The starting design is a nanobody, a single antibody domain of 115 residues, set against a helicase associated domain-containing protein from Streptomyces. The verdicts on binding given here rest on predicted interface scores, not on measured affinities, and the structures are likewise modelled. Residues are numbered sequentially along each chain, not by an antibody scheme.

Target sequence: MFLRTRVLLPDSEIWLTGYNTLRTWVREHGHARVPSDTTVKSGDDDGTYGLGAWVSEQRRAFKAGTLKAWRVDLLNEVGMVWSVTRGSGGT

Starting design: QVQLQESGGGLVQAGGSLRLSCAASGSLESNDETTWYRQAPGKQREWVATMVSEYVMVYASSVEGRFTLSRDNAKNTVYLQMNSLKPEDTAVYYCNLDRNGRHYWGQGTQVTVSS

Predicted complex (target, then binder):
Amino acid sequence: MFLRTRVLLPDSEIWLTGYNTLRTWVREHGHARVPSDTTVKSGDDDGTYGLGAWVSEQRRAFKAGTLKAWRVDLLNEVGMVWSVTRGSGGT
Amino acid sequence: QVQLQESGGGLVQAGGSLRLSCAASGSLESNDETTWYRQAPGKQREWVATMVSEYVMVYASSVEGRFTLSRDNAKNTVYLQMNSLKPEDTAVYYCNLDRNGRHYWGQGTQVTVSS
């Protein structure tokens, strides 16, 4: 999923928007198994944030070895699920 | 080219405080990401804290509330204030500066916390 955001913010501050959204979702649901089509209400109007897509992007970056080390560490601290096939369900 | 030098490590009793410095050889830029890592003997390197931008900091849960990042642009230095130190904080602390994907490292400074 993509965010249609302006390029005026540093990449890591944009990244932290997704992380903080995930942190709130995990606090509310008790786990980080976010369905891929999940959206959450943004603070503005009827805006939404594509959390499921953002989480999928992190999995892809992790698999590719391109996710910054401190981002991996932050995601691990909230119980990030890196492999959906390891999450139980479809074996 | 950026050179980094860590300082401020030493021996301190549990409950004590230390302030680590990561001094850069040139001006710090607004989008520089400065990260502290630590490594104890026989352990893998552990992320401690990142100054994501001049005003945004993130911390590992093991140090949050005890460690604080700050920056002095006139001295081109990032600080890690470490309070309420515990023996498990004993490690060599390394500073990394990420400037547009280029990484610069200091030599490390030893922190030893005695019980």
């Amino acid at each position: 999923m993509f965010l249609r955001t302006r390029v005026l913010l540093p990449d890591s501050e944009i990244w932290l928007t997704g992380y903080n959204t995930l942190r709130t979702w995990v606090r509310e649901h008790g786990h980080a198994r976010v369905p891929s089509d999940t959206t959450v209400k943004s603070g503005d109007d009827d805006g939404t944030y594509g959390l499921g897509a953002w989480v999928s992007e992190q999995r892809r970056a992790f698999k590719a070895g391109t996710l910054k080390a401190w981002r991996v560490d932050l995601l691990n601290e909230v119980g990030m699920v890196w492999s959906v096939t390891r999450g139980s369900g479809g074996t | 080219q950026v050179q980094l030098q860590e300082s401020g490590g030493g021996l301190v009793q549990a409950g004590g405080s230390l302030r680590l410095s990561c001094a850069a050889s040139g001006s710090l830029e607004s989008n520089d990401e400065t990260t502290w890592y630590r490594q104890a003997p026989g352990k893998q390197r552990e992320w401690v804290a990142t100054m994501v931008s001049e005003y945004v900091m993130v911390y590992a849960s093991s140090v949050e509330g005890r460690f604080t990042l700050s920056r002095d642009n006139a001295k081109n230095t990032v600080y890690l204030q470490m309070n309420s130190l515990k023996p498990e904080d004993t490690a060599v602390y390394y500073c990394n500066l990420d400037r547009n994907g280029r990484h610069y490292w200091g030599q490390g400074t030893q922190v030893t916390v005695s019980s």

The modelled binder sits on a mainly helical face of the target, with the second CDR loop at the centre. Val52 rests against target Ser12, Leu16 and Trp70, Val58 against Leu16, Trp70 and Leu74, and Thr50 against Trp70. Framework Trp47 covers Trp70, Asp73 and Leu74. Around this patch lie polar contacts: Glu33 in CDR1 hydrogen-bonds to Ser12 and Trp70 and forms a salt bridge with Lys68, which Asp98 in CDR3 also pairs with. Ser53 hydrogen-bonds to Glu13, which Val56 touches too, and the backbone of Ser61 hydrogen-bonds to Glu77.

The first step puts phenylalanine in place of Val52 and serine in place of Asn31. The double mutant is predicted to bind far worse than the parent, which is kept. Asn31 only grazes target Pro10, whereas Val52 lies among Ser12, Leu16 and Trp70. With both mutations the model finds no dependable placement. Phenylalanine is much larger than valine and may not fit there, though the two changes are not separated.

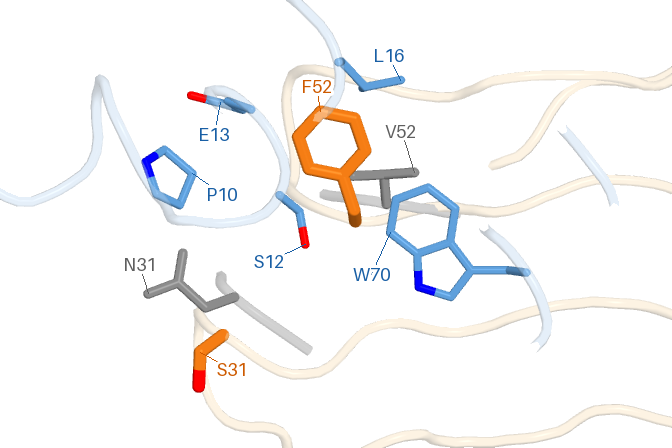
Phenylalanine in place of Val52 and serine in place of Asn31, with the old side chains gray, the new ones orange and target residues Pro10, Ser12, Glu13, Leu16 and Trp70 blue. These views use one predicted model apiece and draw its polar contacts as dashes; the discussion ignores those that don't recur across predictions.

In the second step, isoleucine replaces Thr50 and lysine replaces Val56. Predicted affinity falls steeply, and the parent stands. Thr50 touches target Trp70 and Val56 touches Glu13; neither contact can be read reliably in the variant. Lysine's positive charge should, if anything, suit Glu13, so the contacts do not explain the size of the loss.

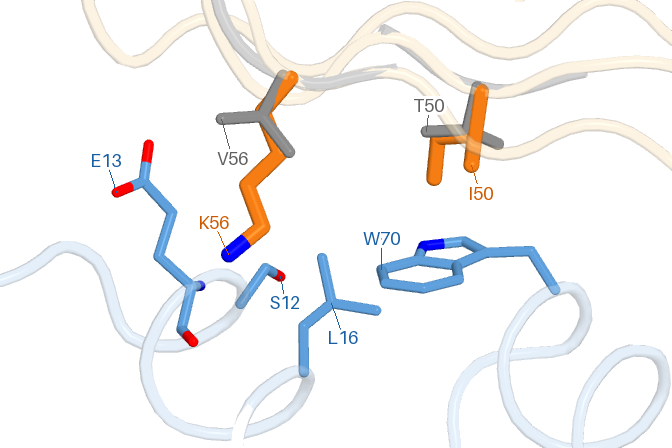
Lysine in place of Val56 and isoleucine in place of Thr50, laid onto the parent's pose, with target residues Ser12, Glu13, Leu16 and Trp70.

Next come isoleucine in place of Thr34 and leucine in place of Val58. The pair is inferior to the parent by the score, plainly but not drastically, and is not carried forward. Residue 34 has no steady contact with the target before or after. Leucine at position 58 still lies against target Leu16 and Trp70 but gives up Leu74. That lost nonpolar contact may account for the result, although the mutation at Thr34 cannot be ruled out.

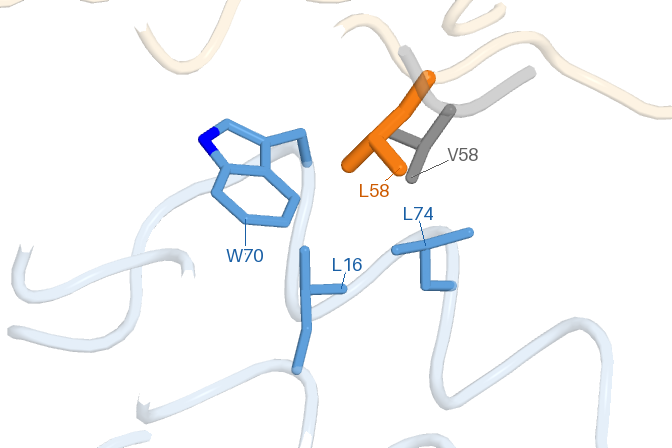
Leucine in place of Val58, with target residues Leu16, Trp70 and Leu74.

The fourth step combines aspartate in place of Asn31 with tyrosine in place of Asp98. This variant is predicted to bind far more weakly, so the parent remains. Asn31 has only its slight touch on target Pro10, while Asp98 forms a salt bridge with Lys68. Tyrosine cannot supply that negative charge and is also much bulkier. Either difference could matter, as could the charge added at position 31; with no reliable pose, the contacts do not decide.

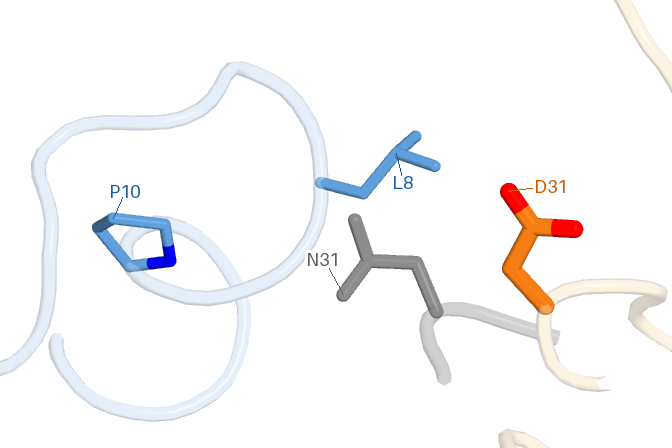
Aspartate in place of Asn31, with target residues Leu8 and Pro10.

Alanine in place of Val52 and threonine in place of Val58 make up the fifth step. The score records a large predicted loss, and the parent is retained. Both valines lie against target Leu16 and Trp70, with Val58 also reaching Leu74. Alanine is smaller and threonine more polar, so the likely cause is a poorer nonpolar surface, but the modelled pose is too uncertain to show which mutation does the harm.

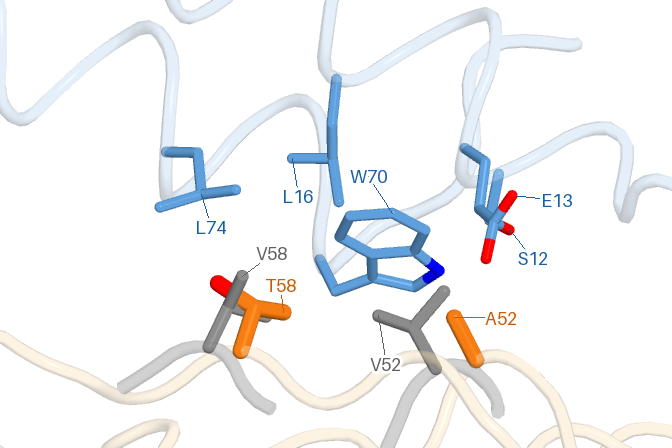
Alanine in place of Val52 and threonine in place of Val58, with target residues Ser12, Glu13, Leu16, Trp70 and Leu74.

The sixth step sets valine in place of Thr50 and glycine in place of Val56. Together they are predicted to bind better than the parent, and this double mutant becomes the new parent. Valine keeps the contact with target Trp70, while glycine, having no side chain, hardly meets Glu13. Elsewhere, Trp47 gains a hydrogen bond to Asp73 and Ser53 now rests against Glu13. Swapping threonine's hydroxyl for a methyl group probably suits the aromatic Trp70, but the share owed to each mutation is unknown.

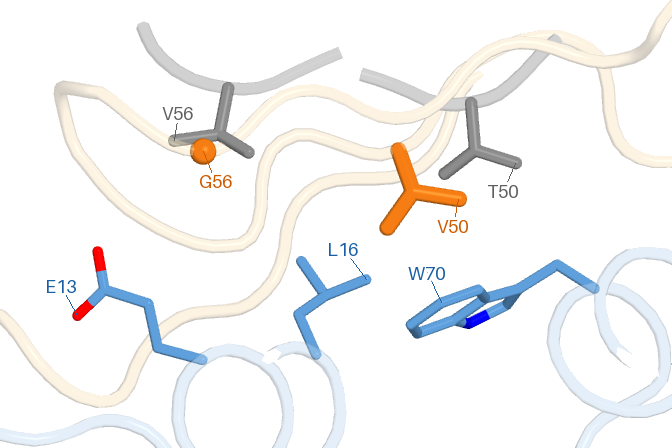
Valine in place of Thr50 and glycine in place of Val56, with target residues Glu13, Leu16 and Trp70.

On this new parent, isoleucine is placed at Val52 and leucine at Val58. Predicted affinity is essentially unchanged, and the parent is kept. Isoleucine holds all of Val52's contacts, with target Ser12, Glu13, Leu16 and Trp70. Leucine at position 58 keeps Trp70 but loses Leu16 and Leu74, while Asn31 and Ser53 both come to rest on Pro10. These gains may offset the losses.

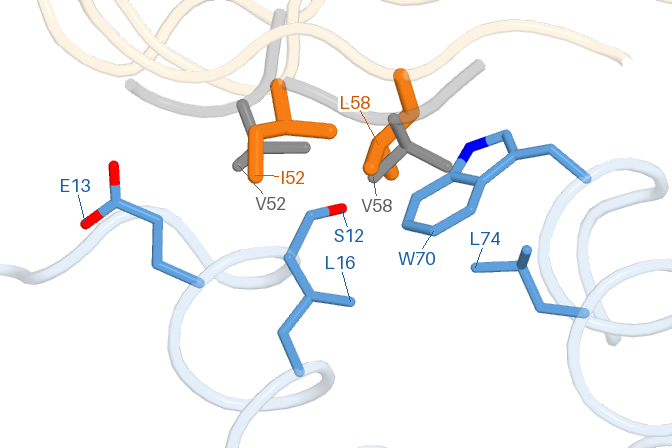
Isoleucine in place of Val52 and leucine in place of Val58, with target residues Ser12, Glu13, Leu16, Trp70 and Leu74.

The eighth step introduces tryptophan in place of Glu33 and histidine in place of Val52. It is predicted to bind much worse, and the parent stays. Glu33 hydrogen-bonds to target Ser12 and Trp70, lies against Trp70 and pairs with Lys68; tryptophan has no negative charge to offer that lysine. Histidine also brings a polar ring to a largely nonpolar spot. Either could be at fault, and the variant's placement is not trustworthy enough to tell.

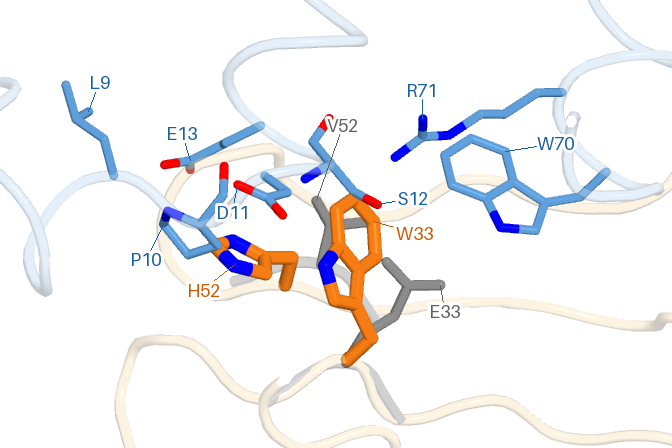
Tryptophan in place of Glu33 and histidine in place of Val52, laid onto the parent's pose, with target residues Leu9, Pro10, Asp11, Ser12, Glu13, Trp70 and Arg71.

A single mutation follows: isoleucine in place of Asp98. By the score it is level with the parent, which is therefore retained. Asp98's salt bridge with target Lys68 gives way to a glancing touch, and Ser53 picks up a contact with Pro10. Glu33 also pairs with Lys68, which may be why the second negative charge can be spared.

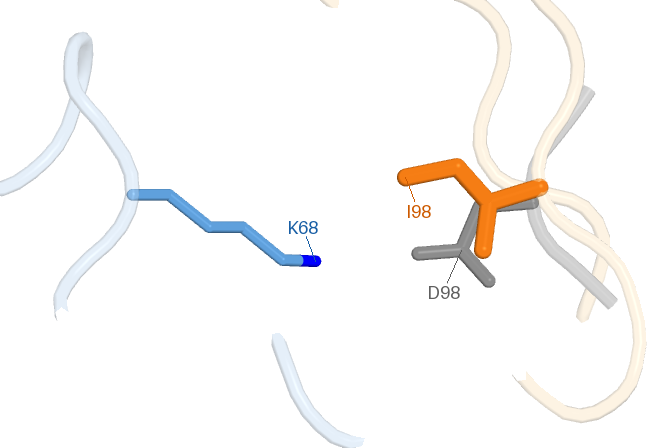
Isoleucine in place of Asp98, with target residue Lys68.

The tenth step brings isoleucine in place of Thr35 and methionine in place of Tyr59. The pair is superior to the parent by the score and is carried forward. Neither original residue has a steady target contact. Now Ile35 lies against target Trp70, and the backbone of Met59 hydrogen-bonds to Arg23. The whole pose shifts: Tyr37 gains a hydrogen bond to Asp73, Trp47 reaches Glu77 and Val50 reaches Leu74, while Trp47 loses its contact with Trp70 and its hydrogen bond to Asp73, and Val58 leaves Trp70. The added nonpolar contact from Ile35 is a plausible help, but the mutations are not tested apart.

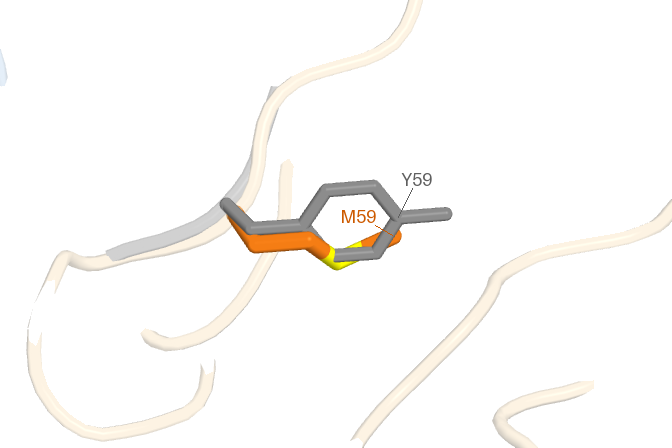
Methionine in place of Tyr59, with the old binder laid onto the new pose and no target residue close enough to be drawn.

Isoleucine in place of Asp98 is then tried on the shifted parent. Here it is predicted to bind more tightly, and it joins the design. In this pose Asp98 merely brushes target Lys68 and Trp70, without a salt bridge, and Ile98 keeps only the light touch on Trp70. An aspartate with no charged partner has little to offer beside an aromatic ring, so a nonpolar side chain probably sits there more comfortably.

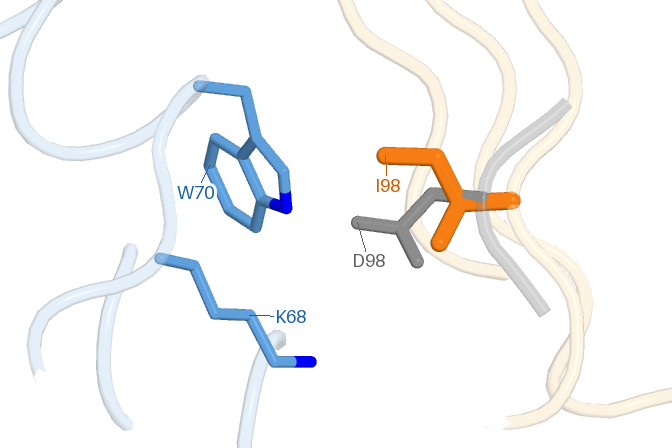
Isoleucine in place of Asp98, with target residues Lys68 and Trp70.

The twelfth step pairs isoleucine in place of Glu33 with arginine in place of Tyr55. Predicted affinity drops sharply, leaving the parent in place. Tyr55 makes only marginal contact with target Glu13, whereas Glu33 still holds Ser12, Trp70 and Lys68. Isoleucine can neither hydrogen-bond through its side chain nor pair with the lysine, which is the likelier reason, though arginine's part is untested.

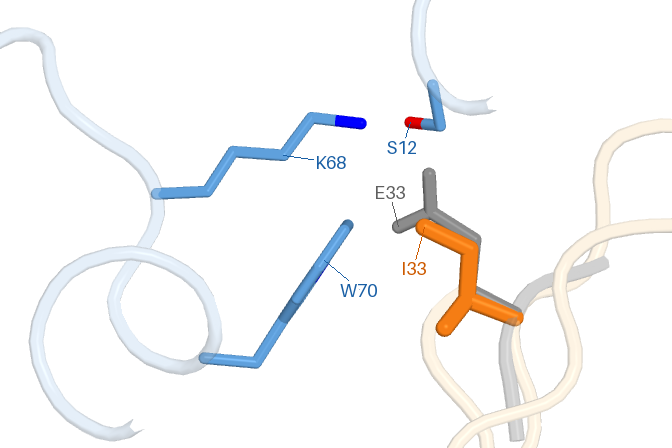
Isoleucine in place of Glu33, laid onto the parent's pose, with target residues Ser12, Lys68 and Trp70.

Isoleucine in place of Val58 is tested alone in the thirteenth step. The variant is far inferior by the score, and the parent holds. Since the pose shifted, Val58 lies against target Leu16 and Tyr19. Isoleucine is just as nonpolar but slightly larger, so the space may be too tight for it; no reliable pose is available to confirm this.

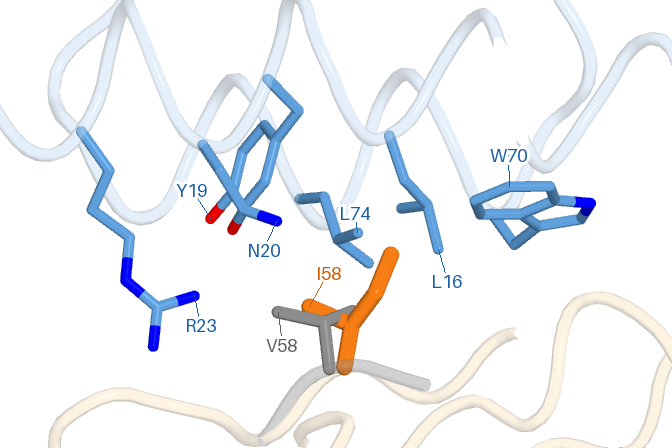
Isoleucine in place of Val58, laid onto the parent's pose, with target residues Leu16, Tyr19, Asn20, Arg23, Trp70 and Leu74.

Step fourteen exchanges Val50 for isoleucine and Ile98 for leucine. The result is a large predicted loss, and neither change is adopted. Val50 lies against target Trp70 and Leu74, while Ile98 only skims Trp70. Both replacements stay nonpolar, so polarity is not the issue. The extra bulk at position 50 is one possibility, but the contacts leave the cause open.

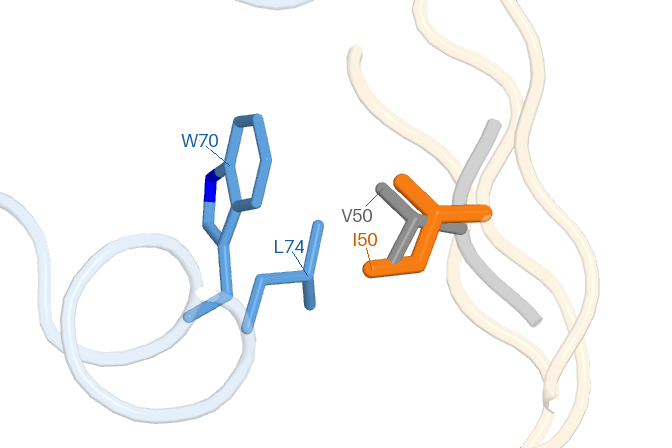
Isoleucine in place of Val50, with target residues Trp70 and Leu74.

Histidine in place of Ser53 is next combined with isoleucine in place of Val58. The double mutant is predicted to bind far worse, and the parent continues. Ser53 both hydrogen-bonds to target Glu13 and rests against it. The change at Val58 is already damaging by itself on this parent, so it may be enough to explain the loss, and nothing can be concluded about histidine.

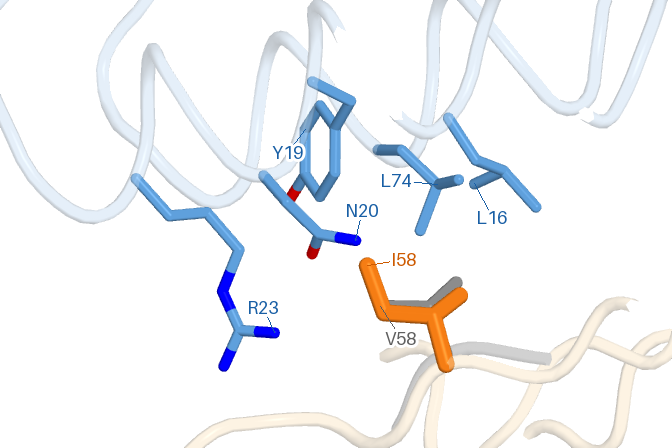
Isoleucine in place of Val58, with target residues Leu16, Tyr19, Asn20, Arg23 and Leu74.

The sixteenth step is isoleucine in place of Val52, alone. Predicted affinity again falls heavily, and the parent is unchanged. Val52 touches target Ser12, Glu13, Leu16 and Trp70, the same residues as before the pose shifted, when isoleucine was tolerated alongside leucine at position 58. The shifted pose may leave less room for the larger side chain, but the contacts do not prove it.

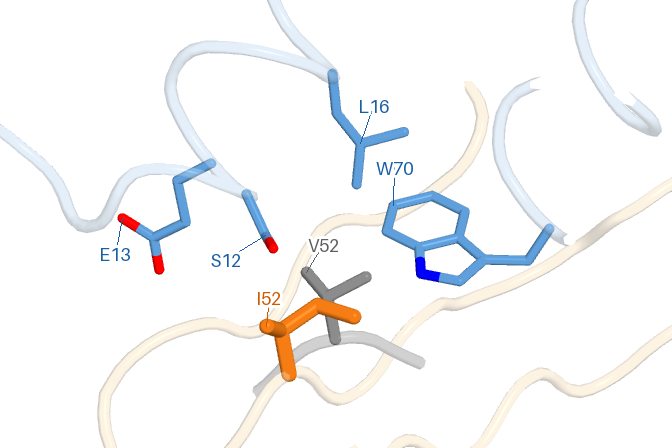
Isoleucine in place of Val52, with target residues Ser12, Glu13, Leu16 and Trp70.

Step seventeen keeps isoleucine in place of Val52 and adds tyrosine in place of Met59. It too is predicted to bind far more weakly than the parent, which stands. Met59 meets target Arg23 through a backbone hydrogen bond, so its side chain is not what makes that contact. Because the isoleucine is harmful alone, the effect of restoring tyrosine remains hidden.

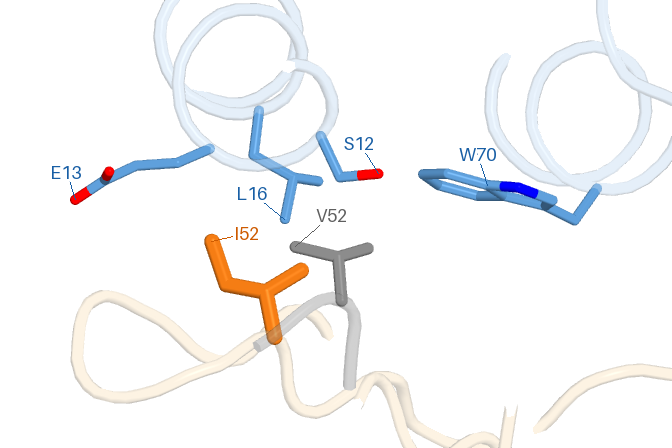
Isoleucine in place of Val52, with target residues Ser12, Glu13, Leu16 and Trp70.

The best design overall is thus the parent formed at the eleventh step, which carries Ile35, Val50, Gly56, Met59 and Ile98. It is predicted to bind far better than the starting design, and its modelled interface is confident.

Final design: QVQLQESGGGLVQAGGSLRLSCAASGSLESNDETIWYRQAPGKQREWVAVMVSEYGMVMASSVEGRFTLSRDNAKNTVYLQMNSLKPEDTAVYYCNLIRNGRHYWGQGTQVTVSS

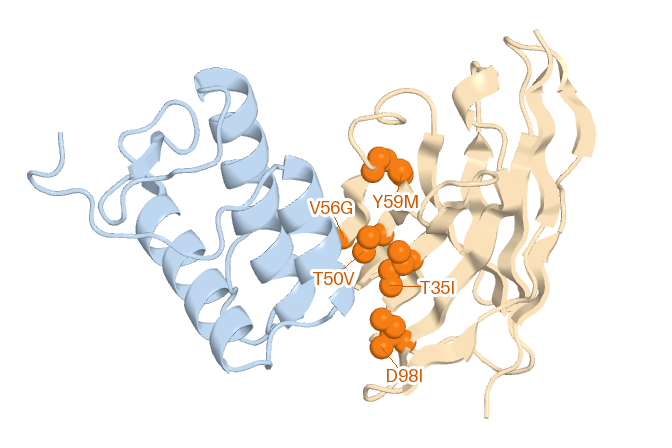
The whole final complex, with the target pale blue, the binder pale orange and the side chains that differ from the start shown as orange spheres.

What this target wants, so far as the predictions go, is a compact nonpolar centre with well-placed polar contacts around it. The centre is formed by Ile35, Val50, Val52 and Val58 of the binder, set against target Leu16, Tyr19, Trp70 and Leu74. The predictions favor valine at positions 52 and 58: in the final pose, even isoleucine is costly at either one when tested alone. Larger, smaller or more polar side chains there also fared badly in the earlier poses, though always in company with another mutation. Leucine at position 58 gave mixed results. At position 50, valine belongs to a winning pair and isoleucine to two losing ones, so valine is the safer choice, not a proven one.

Around the centre, the predictions favor keeping Glu33, which answers Lys68 with a negative charge and also hydrogen-bonds to Ser12 and Trp70; both variants without it lost heavily, each with a second mutation present. Ser53 faces Glu13, Tyr37 reaches Asp73, and Glu64 forms salt bridges with Arg23 and Arg27. The backbones of Met59 and Ser61 hydrogen-bond to Arg23 and Glu77. Position 98 depends on the pose: isoleucine changes nothing while Asp98 is paired with Lys68, and helps once that pairing is gone. The things to avoid are added bulk at the central valines and the loss of the charge at position 33, and a substitution tolerated in one pose is worth testing again when the pose moves.